A phenylalanine on one of the target's helices marks this site, with a tyrosine one turn along and a stretch of sheet nearby that mixes aromatic, aliphatic and acidic side chains. The target is a PTS EIIB type-3 domain-containing protein from Eubacteriales, and the binder is a helical miniprotein of 81 residues. Structures and outcomes alike are computed predictions, with nothing measured at the bench.

Target sequence: MTQIFYKWTSQMKHACLCENEKTICFCNETYHAHVIFHVQLSTIELVIQNKQTEETEFYLHFEAKDFKTTKENLQAFFSYLDGQHPHAESITVKDKQIRRILISCTSGFTSAYFANLMQAMFDTKKQAITVDALPITELESQIDHYDYVLLAPQIAYLYPQLTQKYGKKILRITAMDFATGDVKHALSQLPS

Starting binder: MEDEEVARILERVESIAEEHGRDPEALKELVRELARSREEVDELDEVLEEALDSGSFSPEQKRLIFILRFIIYKFFPRGRR

Predicted structure:
Amino acid sequence: MTQIFYKWTSQMKHACLCENEKTICFCNETYHAHVIFHVQLSTIELVIQNKQTEETEFYLHFEAKDFKTTKENLQAFFSYLDGQHPHAESITVKDKQIRRILISCTSGFTSAYFANLMQAMFDTKKQAITVDALPITELESQIDHYDYVLLAPQIAYLYPQLTQKYGKKILRITAMDFATGDVKHALSQLPS
Amino acid sequence: MEDEEVARILERVESIAEEHGRDPEALKELVRELARSREEVDELDEVLEEALDSGSFSPEQKRLIFILRFIIYKFFPRGRR
């Protein structure tokens, strides 16, 4: 699967090989970007760095478990590289019944990072909403404690099964929002 | 030799996860301890990237390597330390 996406990525406009054959590089006036294919691990890393600030604006690593979500993650990378940066002002969560949100990912460290950013935003706005992070393996035992569960892009391939089992409380964080840390845009996508 | 150093770093990550939970701030502090300059952060990241292709590490260990690379990219971009 990763070899198929390597070929697709190498055929994208302005792609070139870096010094490392597993890496495909892209450059434009604003960004240095690269896609790293770890074939033996079926894993892809997506990196976009600003040439002037030298900051990383987009980072995502994930296993290529299915074509649809893998393609979505790569499309988010190319959209960001092309300057499509969705932005939404965070609004107060209108559903007064929302108290607890769970961010779920493979390992818990990356979802904890995203959850911490979201919690800080709620704390700043003085909203009494708790954001926790748990690995996907702990979801079933804990899910009844949460009003919404937001799936990180690394486990987005589980969305069909999880929604079938748990219904409308299961939502997805886009690869764009997770990779950039855009908690405000992610919250703007919650049902009101 | 570098593989042995990476293995010791990953033992530290496992220790942190066991004792303090999956706290990204604890991993940020570990990276600060391991790399005191821009050059040392870059060297650490290069060693970690090479370790992903090594036959010396289990899939579980390589997941920890990806987590450390995530921490480096999020907290230690080239434009700051």

That phenylalanine, target F109, is met by binder A17, R22, L27 and I67. The tyrosine, target Y113, is met by binder P24, F70, K74 and F75. The binder's fourth helix also lays F66, R69 and Y73 against the sheet. Each mutant is compared with the working design, the best so far, and every swap is in the binder.

With R22→E, predicted binding is much weaker. The loop arginine forms a salt bridge with target E138, hydrogen bonds to the S107 backbone and rests against G108, F109 and P135. Glutamate manages only contact with G108 and a hydrogen bond to the F109 backbone. Binder P24 and F66 also lose contacts, so the cost may extend beyond the loop.

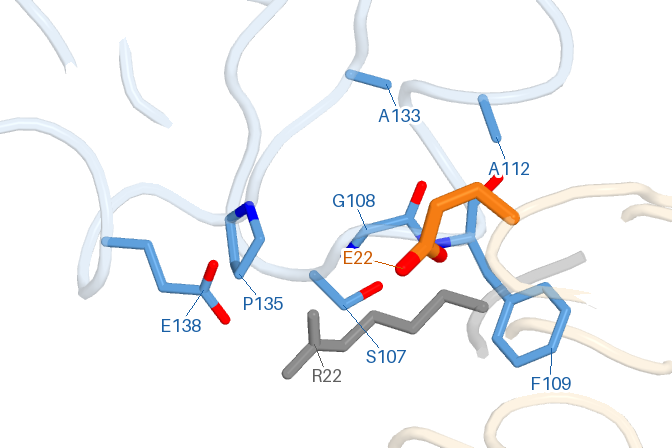
R22→E beside target S107, F109 and E138, with the old side chain gray, the new one orange and target residues blue. Each close-up shows one of several predicted models, with close polar atoms joined by dashes; only those that persist from model to model count as bonds in the text.

Pairing R22→W with R78→F also makes predicted binding much weaker. R22 had its salt bridge, whereas R78, in the binder's tail, only grazed target Q49 and E54. The mutant cannot be placed reliably, and the two effects cannot be separated.

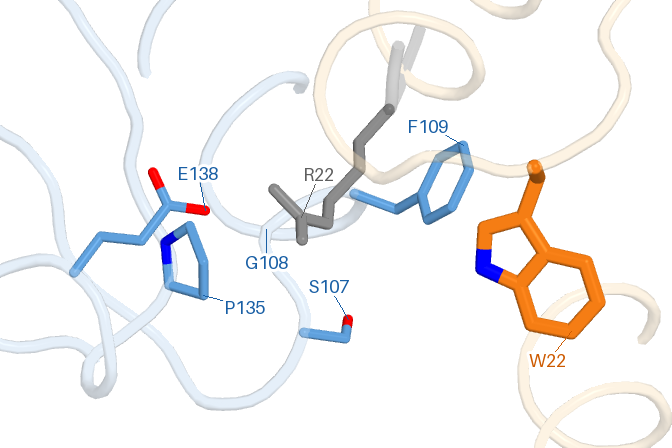
R22→W laid onto the earlier design's pose, near target F109, P135 and E138.

L52→P with K74→R gives stronger predicted binding, and this becomes the working design. In helix 4, arginine keeps lysine's contact with target Y113 and hydrogen bond to the A179 backbone, and adds one to the T180 backbone. In helix 3, proline largely gives up leucine's contact with target H38, while nearby binder E49 gains contacts with target K22 and I36. Arginine's branched head suits backbone carbonyls, but either swap could be responsible.

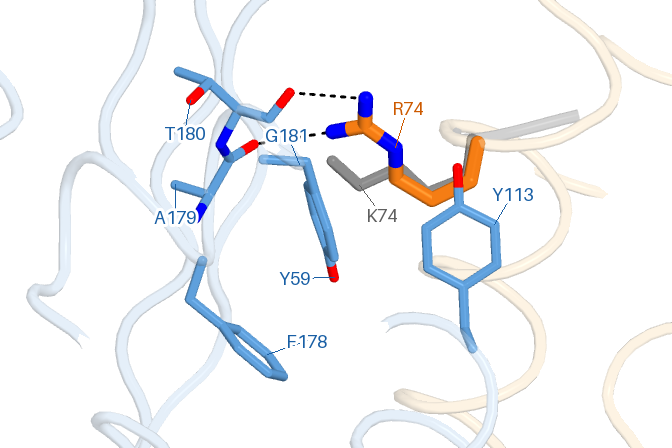
K74→R with target Y113, A179 and T180.

The mutant carrying L27→Y and R78→K is predicted to bind much more weakly. L27, in helix 2, sat against target F109, and R78 against target E54. Tyrosine may crowd the phenylalanine, though with no trustworthy structure that is a guess.

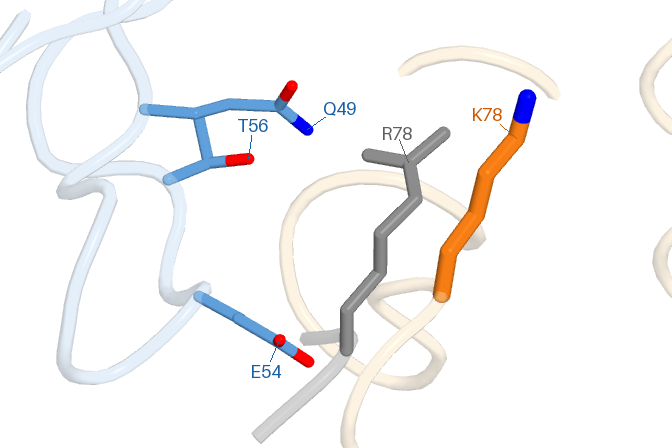
R78→K near target Q49, E54 and T56.

R22→W, now with R78→Q, leaves predicted binding far weaker. The arginines had engaged target E138 and E54 respectively, and the complex is too uncertain to show what their replacements do.

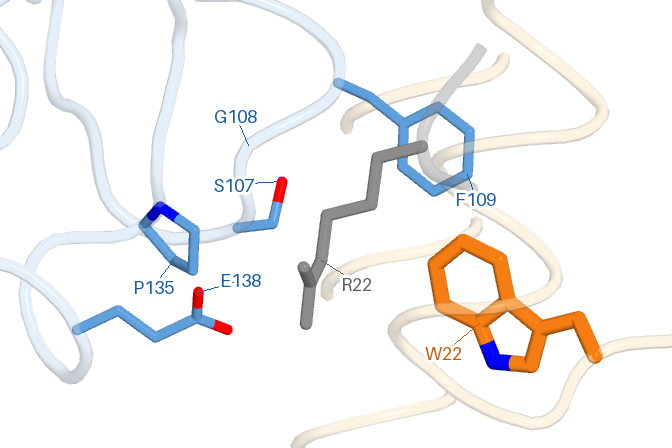
R22→W superimposed on the earlier pose, among target S107, F109 and E138.

For R22→M alone, predicted binding is much weaker. Methionine is long and flexible but cannot reproduce arginine's polar contacts with target S107 and E138. That may matter here, although no dependable arrangement emerges to check it against.

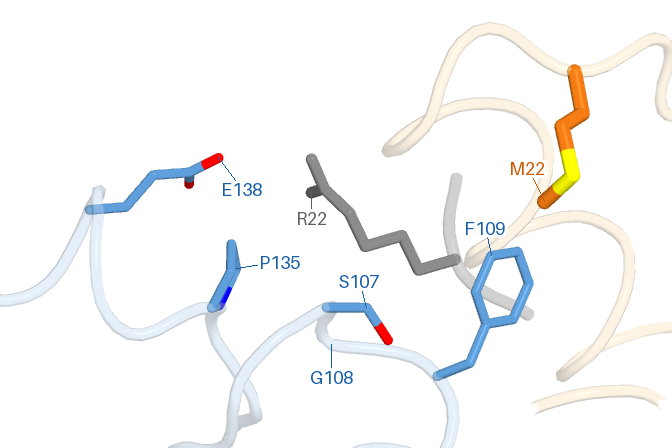
R22→M laid onto the earlier pose, beside target G108, P135 and E138.

P52→F together with F66→E leaves predicted binding about the same, and neither is kept. F66 covered target H38, L41, T43, E45 and H61, of which glutamate retains only H61. The new ring at 52 reaches H38, L41 and H61, so it may make up for the one removed.

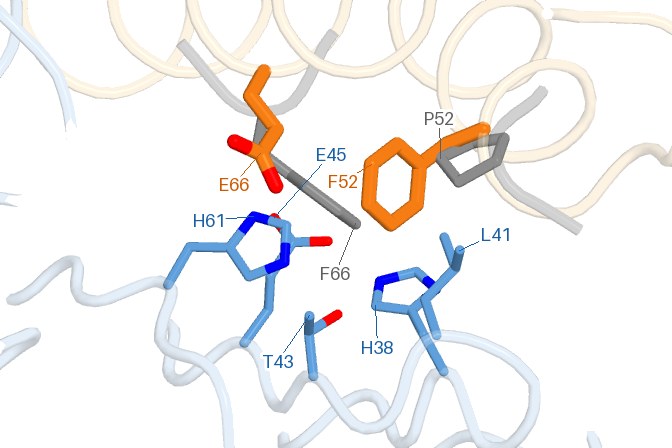
F66→E and P52→F around target H38, L41 and H61.

Combining R22→L and F75→M weakens predicted binding sharply. Leucine cannot pair with target E138, and methionine replaces a helix 4 ring that leaned on target Y113. The mutant's placement is uncertain, so neither loss can be singled out.

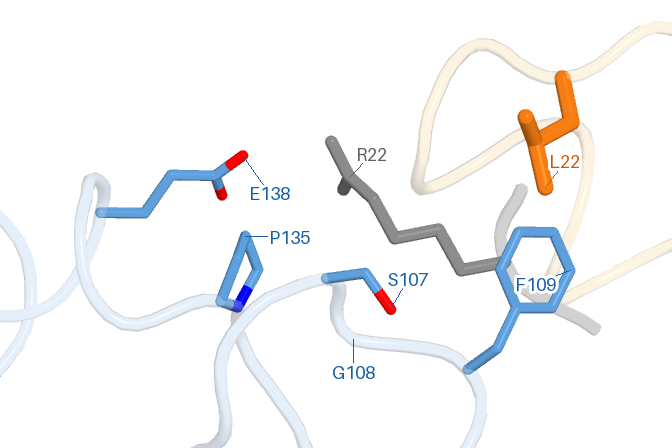
R22→L set on the earlier pose, with target F109, P135 and E138.

With L27→F and R80→H, predicted binding is again much weaker. Position 80, in the tail, has no lasting contact in either form. The new ring at 27 still touches target F109, but binder V13 and A17 lose that residue while F70 and I71 pick it up. The extra bulk may be rearranging the pocket.

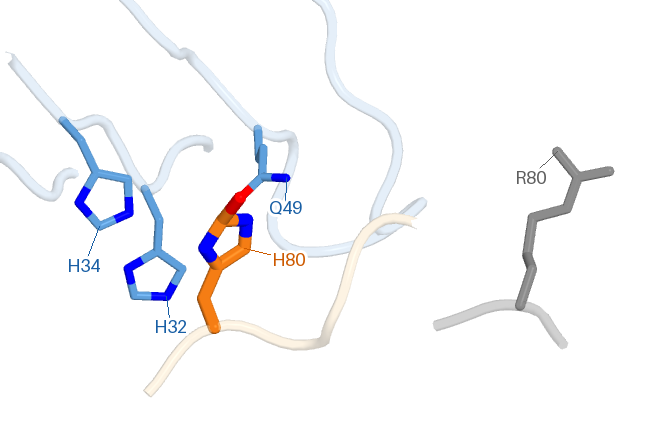
R80→H near target H32, H34 and Q49, with the old binder laid onto the new pose.

Y73→R makes predicted binding weaker. Tyrosine lay across target V47, T56 and Y59, whereas arginine keeps Y59 and forms a salt bridge with E45. The charge pair apparently does not repay the loss of a broad ring on this surface.

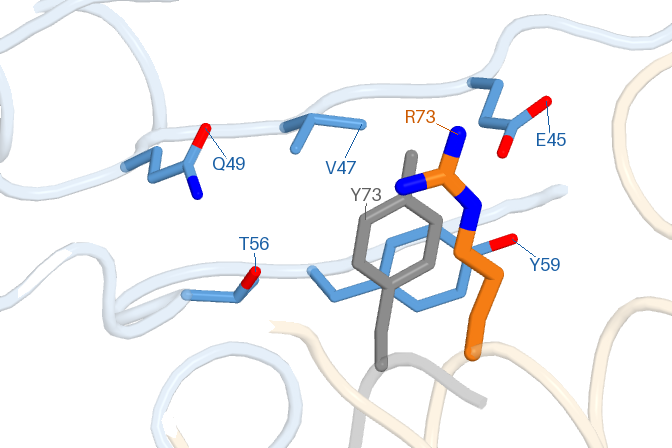
Y73→R with target E45, V47, T56 and Y59.

After I67→L, predicted binding is weaker too. Both isomers touch target F109, but binder V13 slips off F109 and binder P24 off target Y113. Moving the side chain's branch point may alter how the helices sit.

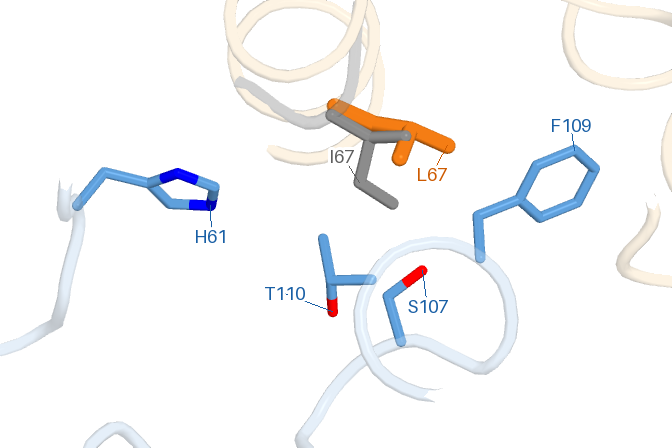
I67→L among target S107, F109 and T110.

F66→W plus R78→N yields much weaker predicted binding. Tryptophan keeps target H61 and reaches F62, but leaves H38, L41, T43 and E45, perhaps because it is too large for the same seat. Asparagine trades contact with target E54 for a hydrogen bond to Q49, which could also contribute.

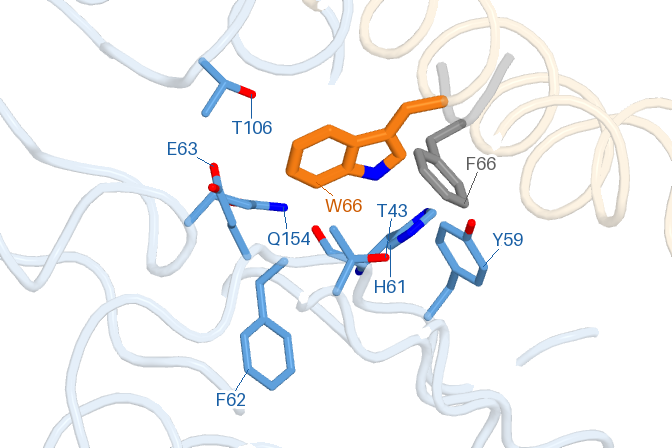
F66→W beside target T43, H61 and F62.

The single swap R22→Y weakens predicted binding greatly. A rigid, neutral ring may fit poorly where arginine ran past target G108 and F109 to E138, but the modelled complex is too doubtful to say.

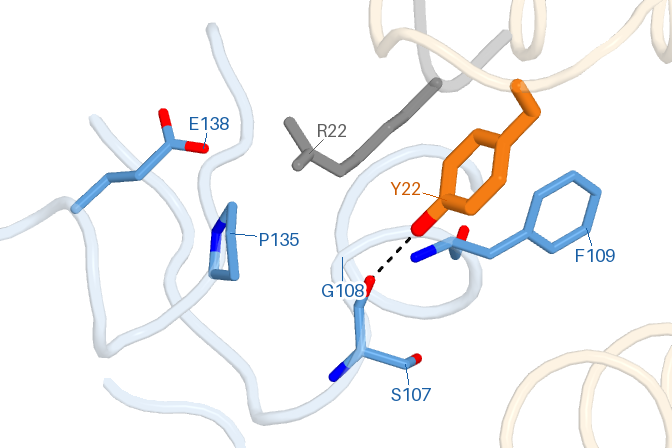
R22→Y near target G108, F109 and E138.

When R78→E is made alone, predicted binding is much weaker. Arginine rested on target E54, which glutamate scarcely reaches. Repulsion between the acids is plausible, and the result cautions against treating the earlier swaps at 78 as harmless passengers.

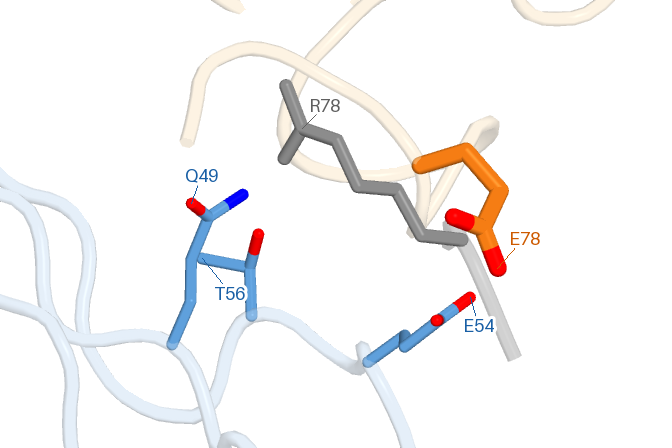
R78→E alongside target Q49, E54 and T56.

F66→I strengthens predicted binding and joins P52 and R74 in the working design. Isoleucine touches less of the target, keeping just L41 and H61. However, binder P52 now settles against target L41, I67 against target S107, and F70 against target F178. A compact hydrophobic side chain probably lets its neighbours seat better.

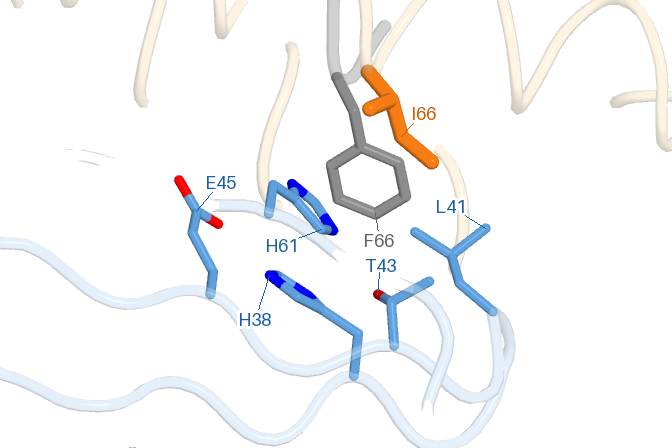
F66→I with target H38, L41 and H61.

D23→L with P77→E makes predicted binding much weaker. Loop position 23 only brushes target F109 either way. At the start of the tail, proline lay against target E55, and glutamate now puts a negative charge beside that acid. This looks the likelier cause, though it is not isolated.

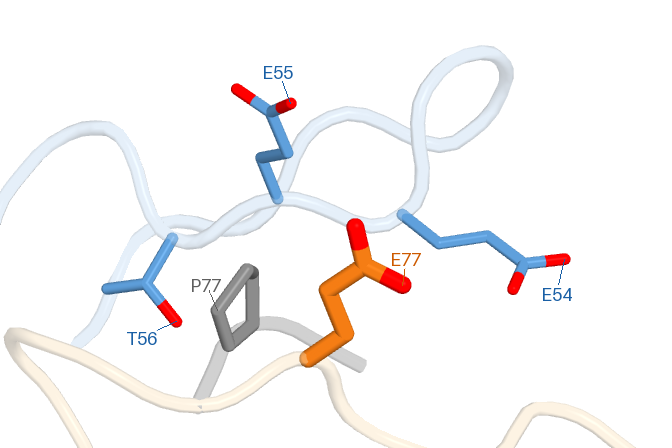
P77→E next to target E54, E55 and T56.

R22→E combined with P52→L gives stronger predicted binding, and both are kept. The restored leucine touches target H38 as well as L41, and should suit a helix better than proline. Glutamate contacts target G108 and F109 and hydrogen bonds to the G108 backbone, as acids often do at the start of a helix, although it sits near the like-charged E138. Elsewhere, binder R38 gains a salt bridge to target E54, and binder D53 and Y73 gain hydrogen bonds to target H38 and T56 respectively. Since R22→E alone fared badly in the starting design, its effect may depend on context, or leucine may outweigh its cost.

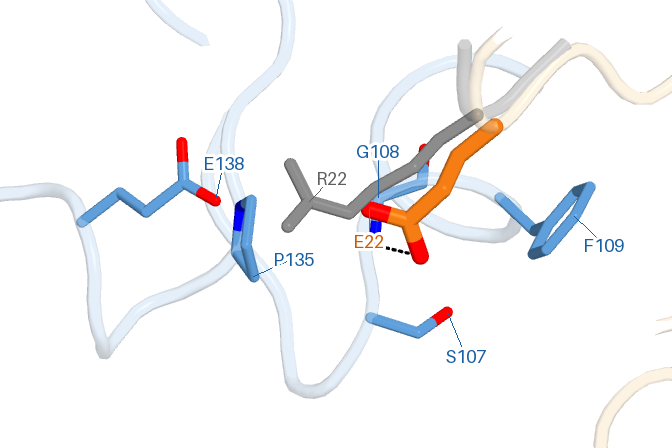
R22→E with target G108, F109 and E138.

This mutant is the best overall, with far stronger predicted binding than the start. It carries R22→E, F66→I and K74→R, with position 52 back to leucine.

Final binder: MEDEEVARILERVESIAEEHGEDPEALKELVRELARSREEVDELDEVLEEALDSGSFSPEQKRLIIILRFIIYRFFPRGRR

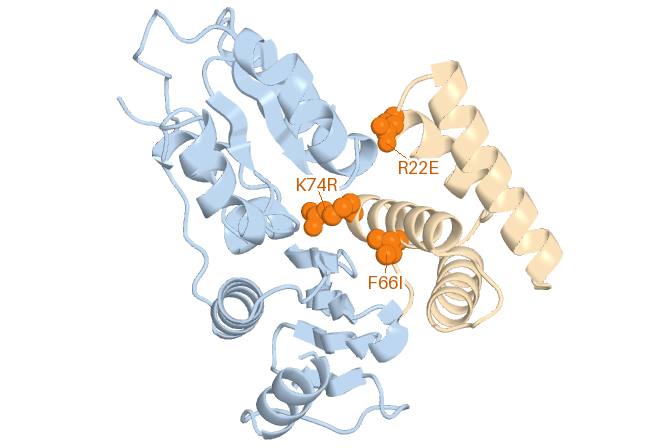
The whole final complex, with the target pale blue, the binder pale orange and side chains that differ from the start as orange spheres.

The predictions favor a closely fitted aliphatic pocket for target F109, built from binder A17, L27 and I67. Even leucine at 67 is a setback, and both mutants with a ring at 27 fare poorly, though each has a second swap. Along helix 4, binder F70 and F75 lie against target Y113, and Y73 covers the sheet better than arginine does. Isoleucine is preferred to phenylalanine at 66. The best design also has leucine at 52 and an arginine at 74 that reaches the target backbone, neither tested alone, plus untested salt bridges from binder D53 and R69 to target K22 and E45.

Near target E54 and E55, the predictions favor keeping binder R78 and avoiding acids at 78 and probably 77. At binder position 22, they disfavor every mutant with a hydrophobic or aromatic side chain. A polar residue that hydrogen bonds to the target backbone around S107 and G108 looks best suited, with the choice between arginine and glutamate depending on the rest of the interface.